Side-chain edits in a minibinder against a DUF2007 domain

The surface this binder covers is a largely helical face of a DUF2007 domain-containing protein from Bacteroidota, where phenylalanine, methionine and leucine side chains lie among polar and charged ones. The binder, an 83-residue miniprotein, meets it mainly through helices 1 and 4.

Target sequence: MKLIEVYNGNLFECQMLQHLLENEGIESFLKDEIIGTRSAVWSPGAGVRLMISDEVVEQARKIVEEFESNR

Starting binder sequence: SPLSARERELLTRLFLAVQAGASKKEIGGIIDEIIEEVRAHYSEEVVRQVGAVLKDILDKAGKLTSFELVRRMKAILRILSAN

Structure prediction before any mutation:
Amino acid sequence: MKLIEVYNGNLFECQMLQHLLENEGIESFLKDEIIGTRSAVWSPGAGVRLMISDEVVEQARKIVEEFESNR
Amino acid sequence: SPLSARERELLTRLFLAVQAGASKKEIGGIIDEIIEEVRAHYSEEVVRQVGAVLKDILDKAGKLTSFELVRRMKAILRILSAN
Repeated sequence: MKLIEVYNGNLFECQMLQHLLENEGIESFLKDEIIGTRSAVWSPGAGVRLMISDEVVEQARKIVEEFESNR
Repeated sequence: SPLSARERELLTRLFLAVQAGASKKEIGGIIDEIIEEVRAHYSEEVVRQVGAVLKDILDKAGKLTSFELVRRMKAILRILSAN
């Protein structure tokens, strides 16, 4: 099992998406984007990565796609 | 601008309450707290814009899908981040 990123955004967006995934029985993990970055000046407000097991990525991506579809 | 910790807390409470099917009274109370917080830190125009979205959420509570609610929460985020 490997963790992959399915979404990157602000903490509130990631928390909303995490709740949507939880409703479908998908466990997810938040990882701070800022720690270990190559540049201190990239992407203000990007700081949280939503991570999923690669074993459930297809199911999770359908939910993420719908979450993103009203941008 | 990024959300303050208080703004994030209040918006999260609203999101969870609506998803859980909370009463309009409970949801209205959370909305009142959000409006108070926004008025303390933003212009009256921002208060009006956020307030309009919040009223729509309240009016439609119990009828929104999770993604319809997410769209409205994102609209609030866009208003706040632009100011």

At the start, binder helix 1 lies against target Leu11, Phe12, Met16 and His19, while helix 4 touches target Phe12, Met16, Leu20, Glu66, Phe67 and Asn70. Every structure and every effect on binding described here comes from computation, not from experiment. Each design is made from the best one so far, called the parent, and compared with it.

1. Binder Lys63, in a loop, has no steady target contact, while Lys74 in helix 4 rests on target Phe67 and hydrogen-bonds to its backbone. What do K63S and K74F do together? Prediction: The pair is expected to destabilize the complex and is dropped. Phe74 touches target Glu13, Met16, Leu17 and Phe67, but the backbone hydrogen bond is gone and binder Leu16 leaves target His19. Neither edit can be blamed alone.

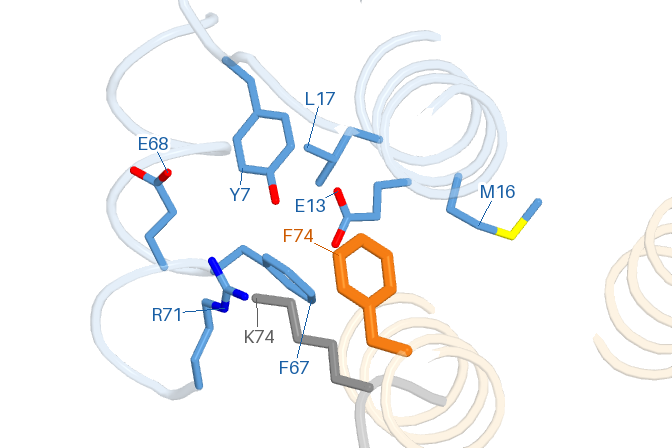
K74F near target Glu13, Met16, Leu17 and Phe67, with the old side chain gray, the new one orange and target residues blue. Throughout, dashed lines are the polar contacts of just the one model drawn; the text counts only contacts that most of the models share.

2. Leu77, in binder helix 4, lies against target Phe12. How does L77E fare? Prediction: It is a better predicted binder and becomes the parent. Glu77 still touches Phe12 and adds a hydrogen bond to target Asn10. That bond probably outweighs the cost of bringing a negative charge close to target Glu13.

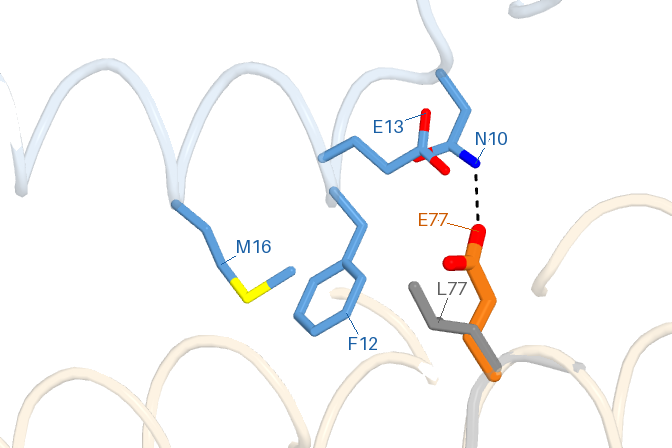
L77E with target Asn10, Phe12, Glu13 and Met16.

3. The binder's Phe67, in helix 4, sits against target Leu20, Ile63, Glu66 and Phe67. What follows from F67L? Prediction: A loss is predicted, so phenylalanine stays. Leucine only grazes target Leu20 and Glu66, and binder Leu3 and Arg8 lose contacts too. Although binder Val70 gains some packing, the smaller side chain apparently cannot cover the patch that the ring spans.

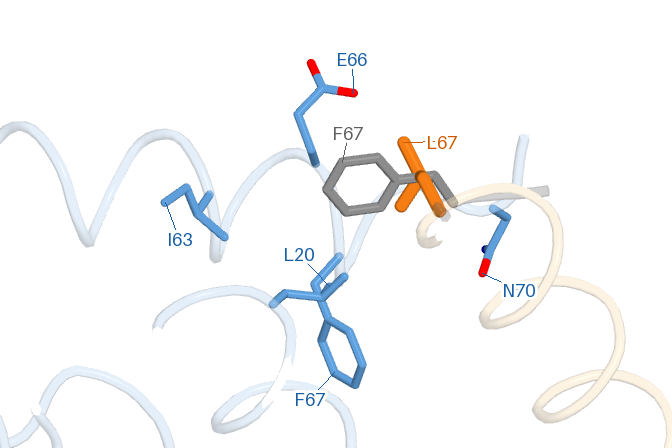
F67L with target Leu20, Ile63, Glu66 and Phe67.

4. Leu3, in the binder's opening loop, touches target Phe12. What is the effect of L3A? Prediction: This is a poorer predicted binder, and the parent stands. Ala3 makes no lasting target contact, and binder Arg8 comes away from target Leu11. Reduced packing at this edge may explain the loss in this parent.

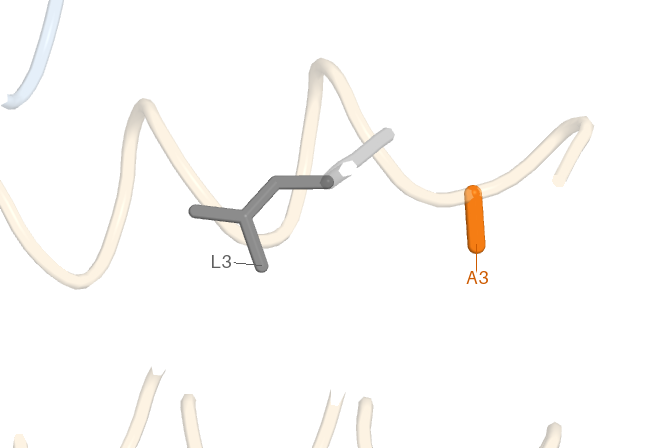
L3A, with the old binder laid onto the new pose and no target residue near enough to draw.

5. Phe15, in binder helix 1, contacts target Met16, His19 and Leu20. How does the complex respond to F15R? Prediction: The edit is predicted to destabilize it severely and is discarded. No reliable bound arrangement emerges, so new contacts cannot be described. A likely cause is the cost of burying arginine's charge against a largely nonpolar patch.

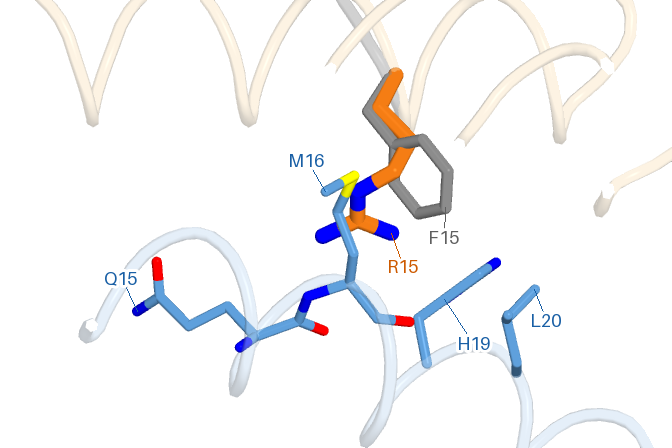
F15R laid onto the parent's pose, with target Gln15, Met16, His19 and Leu20.

6. Next along helix 1, binder Leu16 leans on target His19. What does L16H bring? Prediction: It brings a large predicted loss, and leucine is kept. His16 still touches His19, while binder Lys74 now lies against the like-charged target Arg71. That repulsion or histidine's greater polarity may contribute, but the contacts do not explain so large an effect.

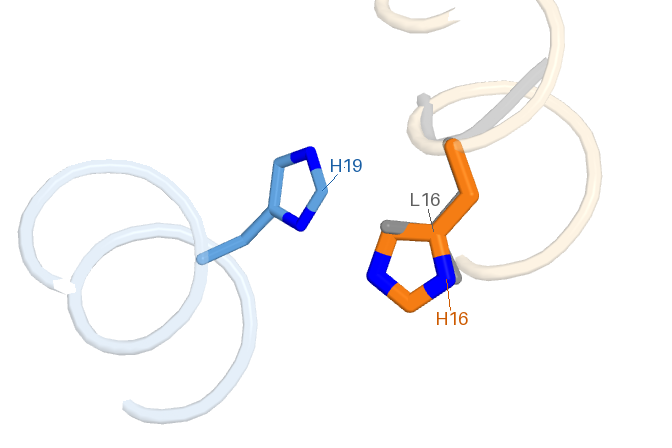
L16H beside target His19.

7. The parent still has its loop residue Leu3 on target Phe12. What happens with L3Y? Prediction: The design is a far poorer predicted binder and is set aside. Tyr3 only brushes Phe12. Binder Arg8 moves from target Leu11 to Asn10, and binder Leu16 loses target His19. Despite new hydrogen bonds to target His19 and Asn23, the bulky ring may shift helix 1 into a less favorable position.

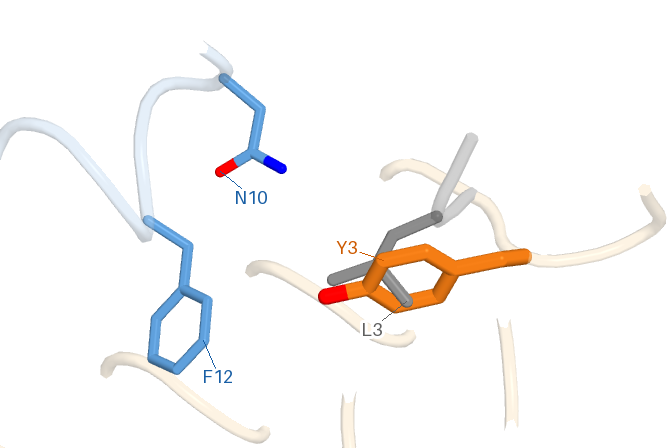
L3Y near target Asn10 and Phe12, with the old binder laid onto the new pose.

8. Binder Phe67 reaches from helix 4 to target Leu20, Ile63, Glu66 and Phe67. How does F67V compare? Prediction: The predicted loss is large, leaving the parent in place. Val67 touches target Glu66 and Asn70 but none of the ring's hydrophobic partners. Valine is shorter than leucine and fares worse, which suggests that reach matters here. Its branching also tends to suit helices poorly.

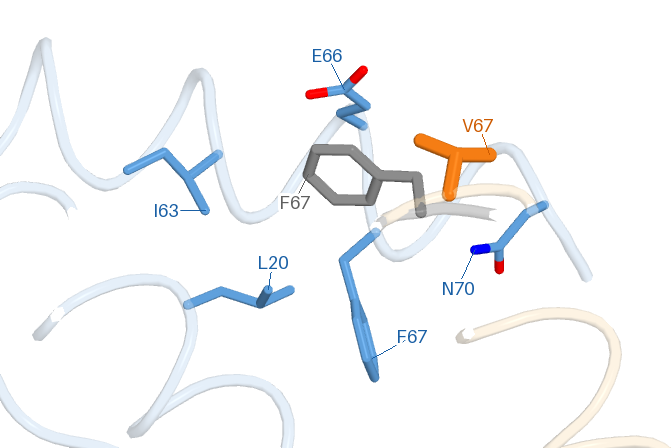
F67V with target Leu20, Ile63, Glu66, Phe67 and Asn70.

9. Lys74, in binder helix 4, touches target Phe67 and hydrogen-bonds to its backbone. What does K74L do? Prediction: It is predicted to stabilize the complex and joins L77E in the parent. Leu74 gives up the hydrogen bond but settles among target Phe12, Glu13, Phe67 and Arg71, while binder Gln19 and Ser66 bond to target Asn23. An uncharged side chain may be easier to bury between these aromatic rings.

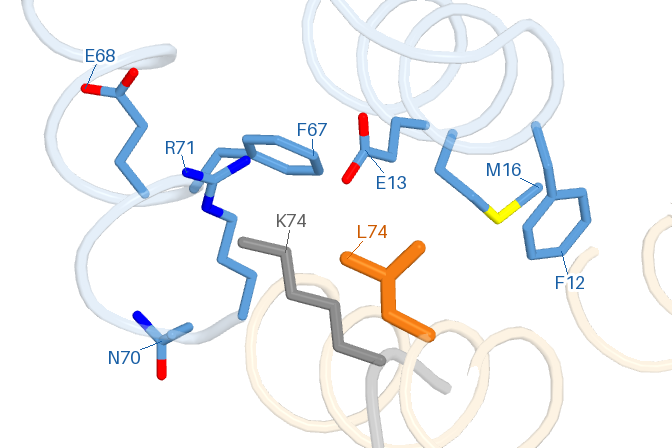
K74L with target Phe12, Glu13, Phe67 and Arg71.

10. Arg8, in binder helix 1, lies along target Leu11 and Phe12. What comes of R8Q? Prediction: The result is a poorer predicted binder, so the parent is unchanged. Gln8 trades that packing for a hydrogen bond to target Gln15, and binder Arg78 comes near the like-charged target Arg71. The new bond seems not to repay the lost packing.

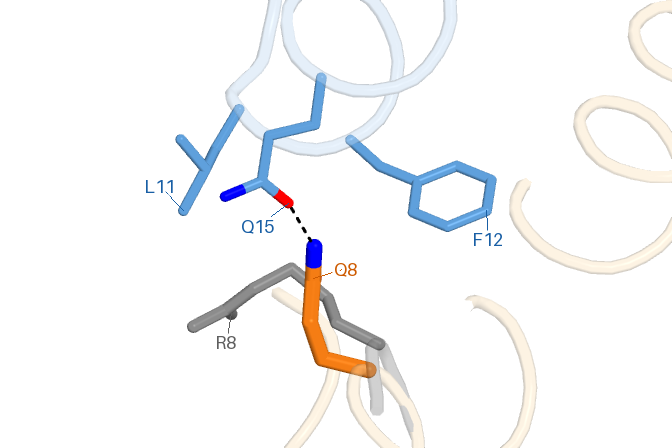
R8Q with target Leu11, Phe12 and Gln15.

11. In helix 1, binder Arg8 contacts target Leu11 and Phe12, and binder Gln19 hydrogen-bonds to target Asn23. How do R8V and Q19Y fare together? Prediction: They are predicted to destabilize the complex greatly, and neither is kept. Val8 retains arginine's partners, while Tyr19 touches target His19 and Asn23 and bonds to the His19 backbone. Elsewhere, binder Leu3 and Phe67 lose target Phe12 and Ile63, respectively. These shifts neither explain the size of the loss nor single out an edit.

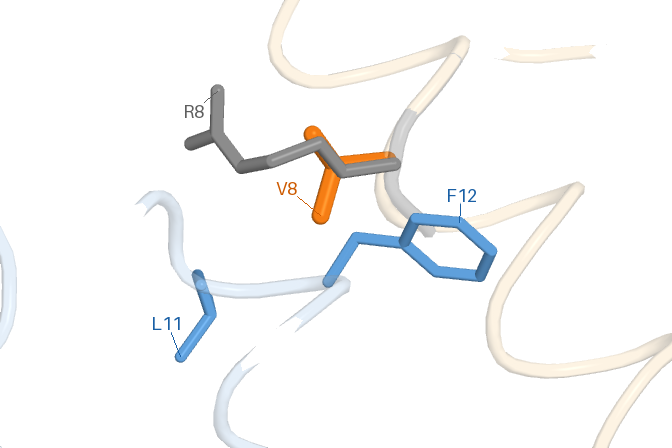
R8V near target Leu11 and Phe12, with the old binder laid onto the new pose.

12. Binder Phe15, in helix 1, covers target Met16 and His19 in this parent. What is expected of F15G? Prediction: A large computed loss rules it out. Gly15 has no steady contact with the target, and binder Gln19 loses its bond to target Asn23. Glycine probably leaves a gap and loosens the helix. Together with F15R, this points to a need for nonpolar bulk here.

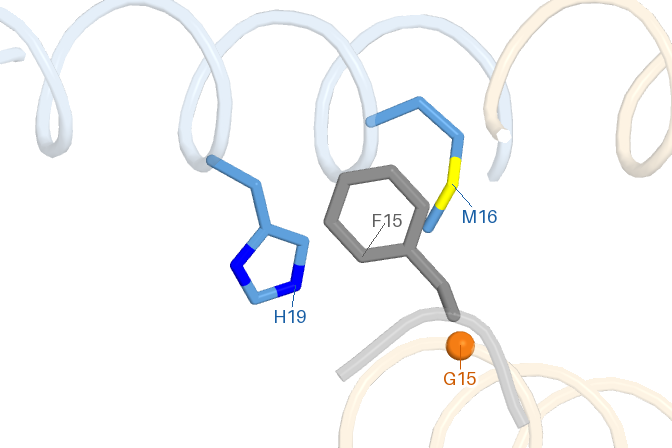
F15G with target Met16 and His19.

13. Leu74, in binder helix 4, meets target Phe12, Glu13, Phe67 and Arg71. Where does L74T leave the design? Prediction: Predicted binding is about the same, and the parent keeps leucine. Thr74 touches only target Arg71, but binder Phe15 gains target Leu20, and binder Arg71 bonds to the backbone of target Ser69. These gains may compensate, so leucine's broader packing does not appear essential.

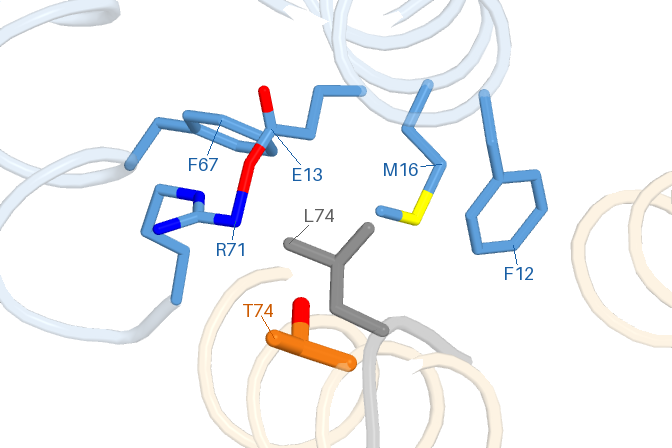
L74T with target Phe12, Glu13, Phe67 and Arg71.

14. On helix 4, binder Phe67 touches target Leu20, Ile63, Glu66, Phe67 and Asn70, while binder Glu77 bonds to target Asn10 and rests on Phe12. What do F67M and E77M yield? Prediction: They yield a poorer predicted binder, which is not carried forward. Met67 keeps only target Glu66 and Phe67, and Met77 keeps Phe12 without the hydrogen bond. Either change could contribute, and this design cannot separate them.

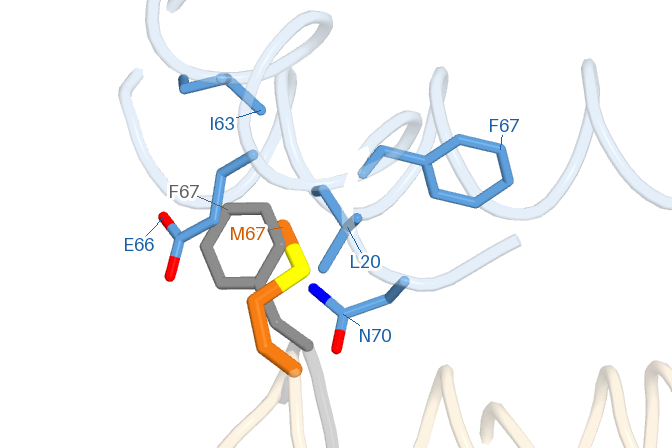
F67M with target Leu20, Ile63, Glu66, Phe67 and Asn70.

15. Binder Leu3 again touches target Phe12 from the opening loop. How does L3H turn out? Prediction: Computed binding hardly changes, and the parent is retained. His3 has no steady target contact, so touching Phe12 from here seems dispensable in this parent. Alanine and tyrosine appear in a different parent, and contacts at this position alone do not explain why they fare worse.

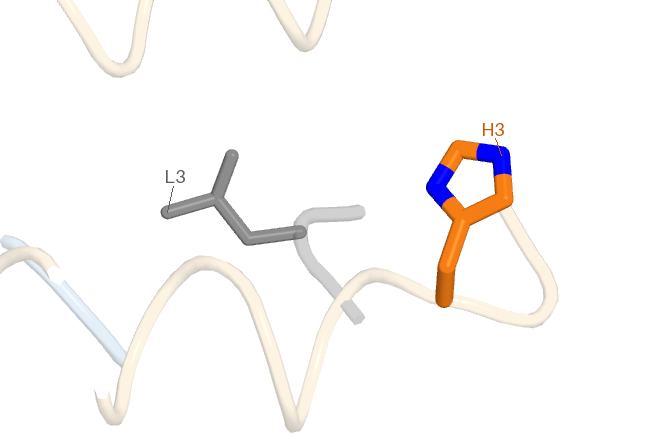
L3H, with the old binder laid onto the new pose and no target residue within drawing range.

16. Binder Arg8 in helix 1 lies on target Leu11 and Phe12, and binder Leu74 in helix 4 on target Phe12, Glu13, Phe67 and Arg71. What results from R8Q with L74F? Prediction: The pair gives a predicted gain, and both edits enter the parent. Gln8 touches target Asn10 and Phe12 and bonds to the backbone of target Leu11 and Phe12. Phe74 spreads over target Glu13, Met16, Phe67, Asn70 and Arg71. Binder Thr12 and Gln19 bond to target Gln15 and His19, respectively. Since R8Q alone is a predicted loss, Phe74 evidently helps when Gln8 is present, perhaps by reseating the helices. Design 1 cautions that the ring need not help in other settings.

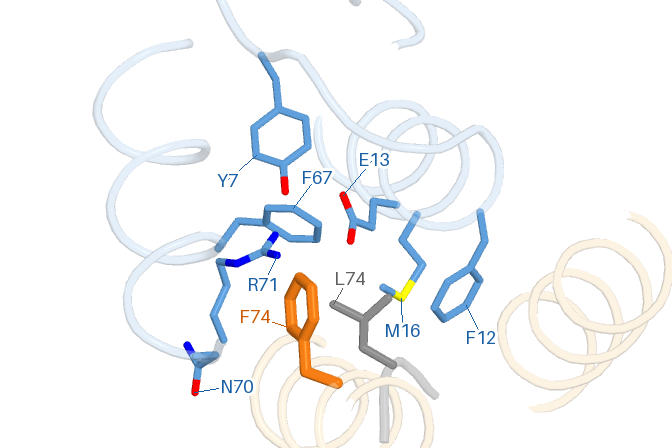
L74F with target Glu13, Met16, Phe67, Asn70 and Arg71.

17. Pro2, in the binder's opening loop, makes no lasting contact with the target. What does P2I change? Prediction: The design is about level with the parent in predicted binding and is not adopted. Ile2 finds no steady partner either, probably because this position lies outside the interface.

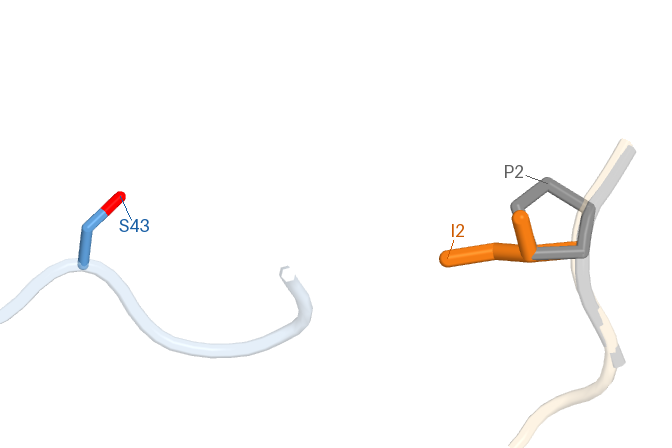
P2I with target Ser43.

18. Thr12, in binder helix 1, both touches and hydrogen-bonds to target Gln15. What is the effect of T12S? Prediction: There is no clear predicted gain or loss, so threonine remains. Ser12 keeps the hydrogen bond without the packing, suggesting that threonine's methyl group adds little.

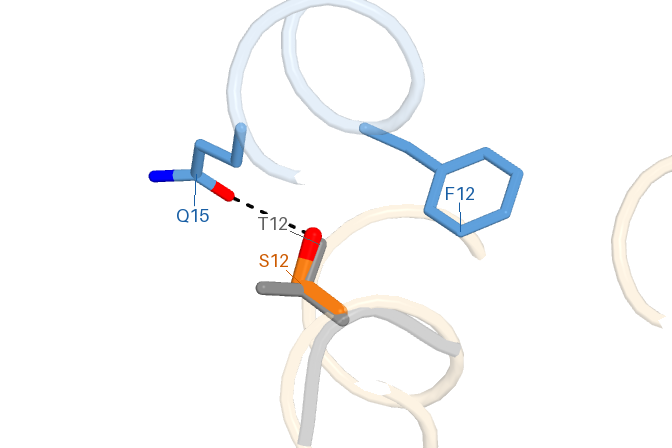
T12S with target Phe12 and Gln15.

19. Binder Leu11 in helix 1 rests on target Phe12, and binder Phe74 in helix 4 contacts target Glu13, Met16, Phe67, Asn70 and Arg71. How do L11T and F74D fare? Prediction: Together they are predicted to destabilize the complex sharply, and the parent stands. The binder cannot be placed on the target with confidence. Aspartate would put a charge beside nonpolar residues and target Glu13, and threonine may cover Phe12 less well, but their shares of the loss are unknown.

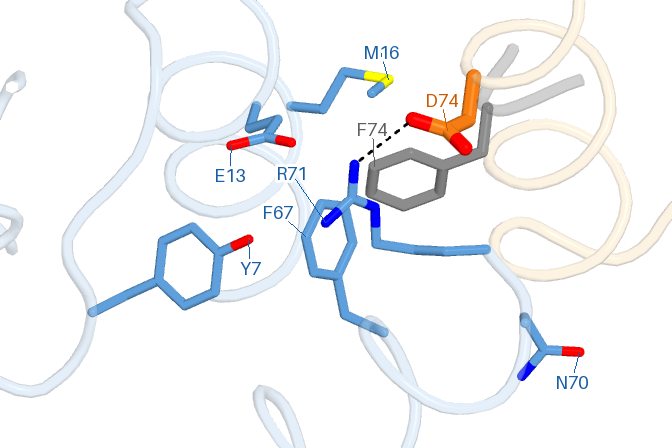
F74D with target Glu13, Met16, Phe67, Asn70 and Arg71.

The best design overall is design 16, a far better predicted binder than the start, with a confidently modelled interface. It differs from the starting sequence by R8Q, K74F and L77E.

Final binder sequence: SPLSAREQELLTRLFLAVQAGASKKEIGGIIDEIIEEVRAHYSEEVVRQVGAVLKDILDKAGKLTSFELVRRMFAIERILSAN

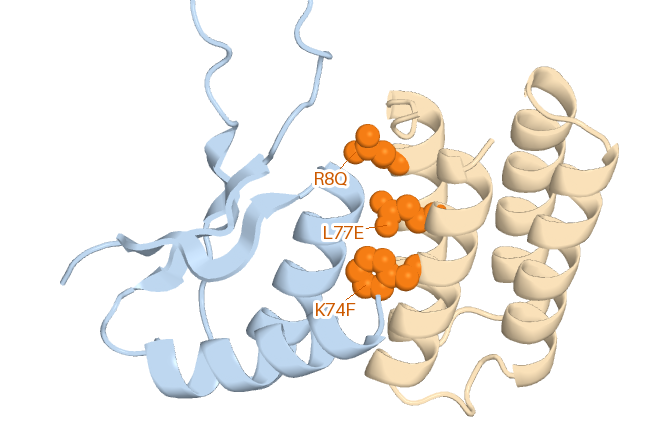
The whole final complex, with the target pale blue, the binder pale orange and the side chains that differ from the start as orange spheres.

For this target, the predictions favor a nonpolar center carried by helices 1 and 4. They favor phenylalanine at binder position 15, over target Met16 and His19, and at position 67, against target Leu20, Glu66 and Phe67. Leucine is preferred to histidine at binder position 16, and binder Leu11 and Met73 cover target Phe12, though neither is tested alone. Binder position 74 does best uncharged: leucine and threonine perform similarly, and phenylalanine is favored alongside Gln8.

Around that center, the predictions favor polar side chains that hydrogen-bond while the packing is preserved. Binder Glu77 reaches target Asn10, a hydroxyl at binder position 12 meets target Gln15, and binder Gln8, when paired with Phe74, engages the backbone of target Leu11 and Phe12. On the binder, the predictions argue against arginine or glycine at position 15, smaller aliphatic side chains at 67, alanine or tyrosine at 3 and, less certainly, a negative charge at 74.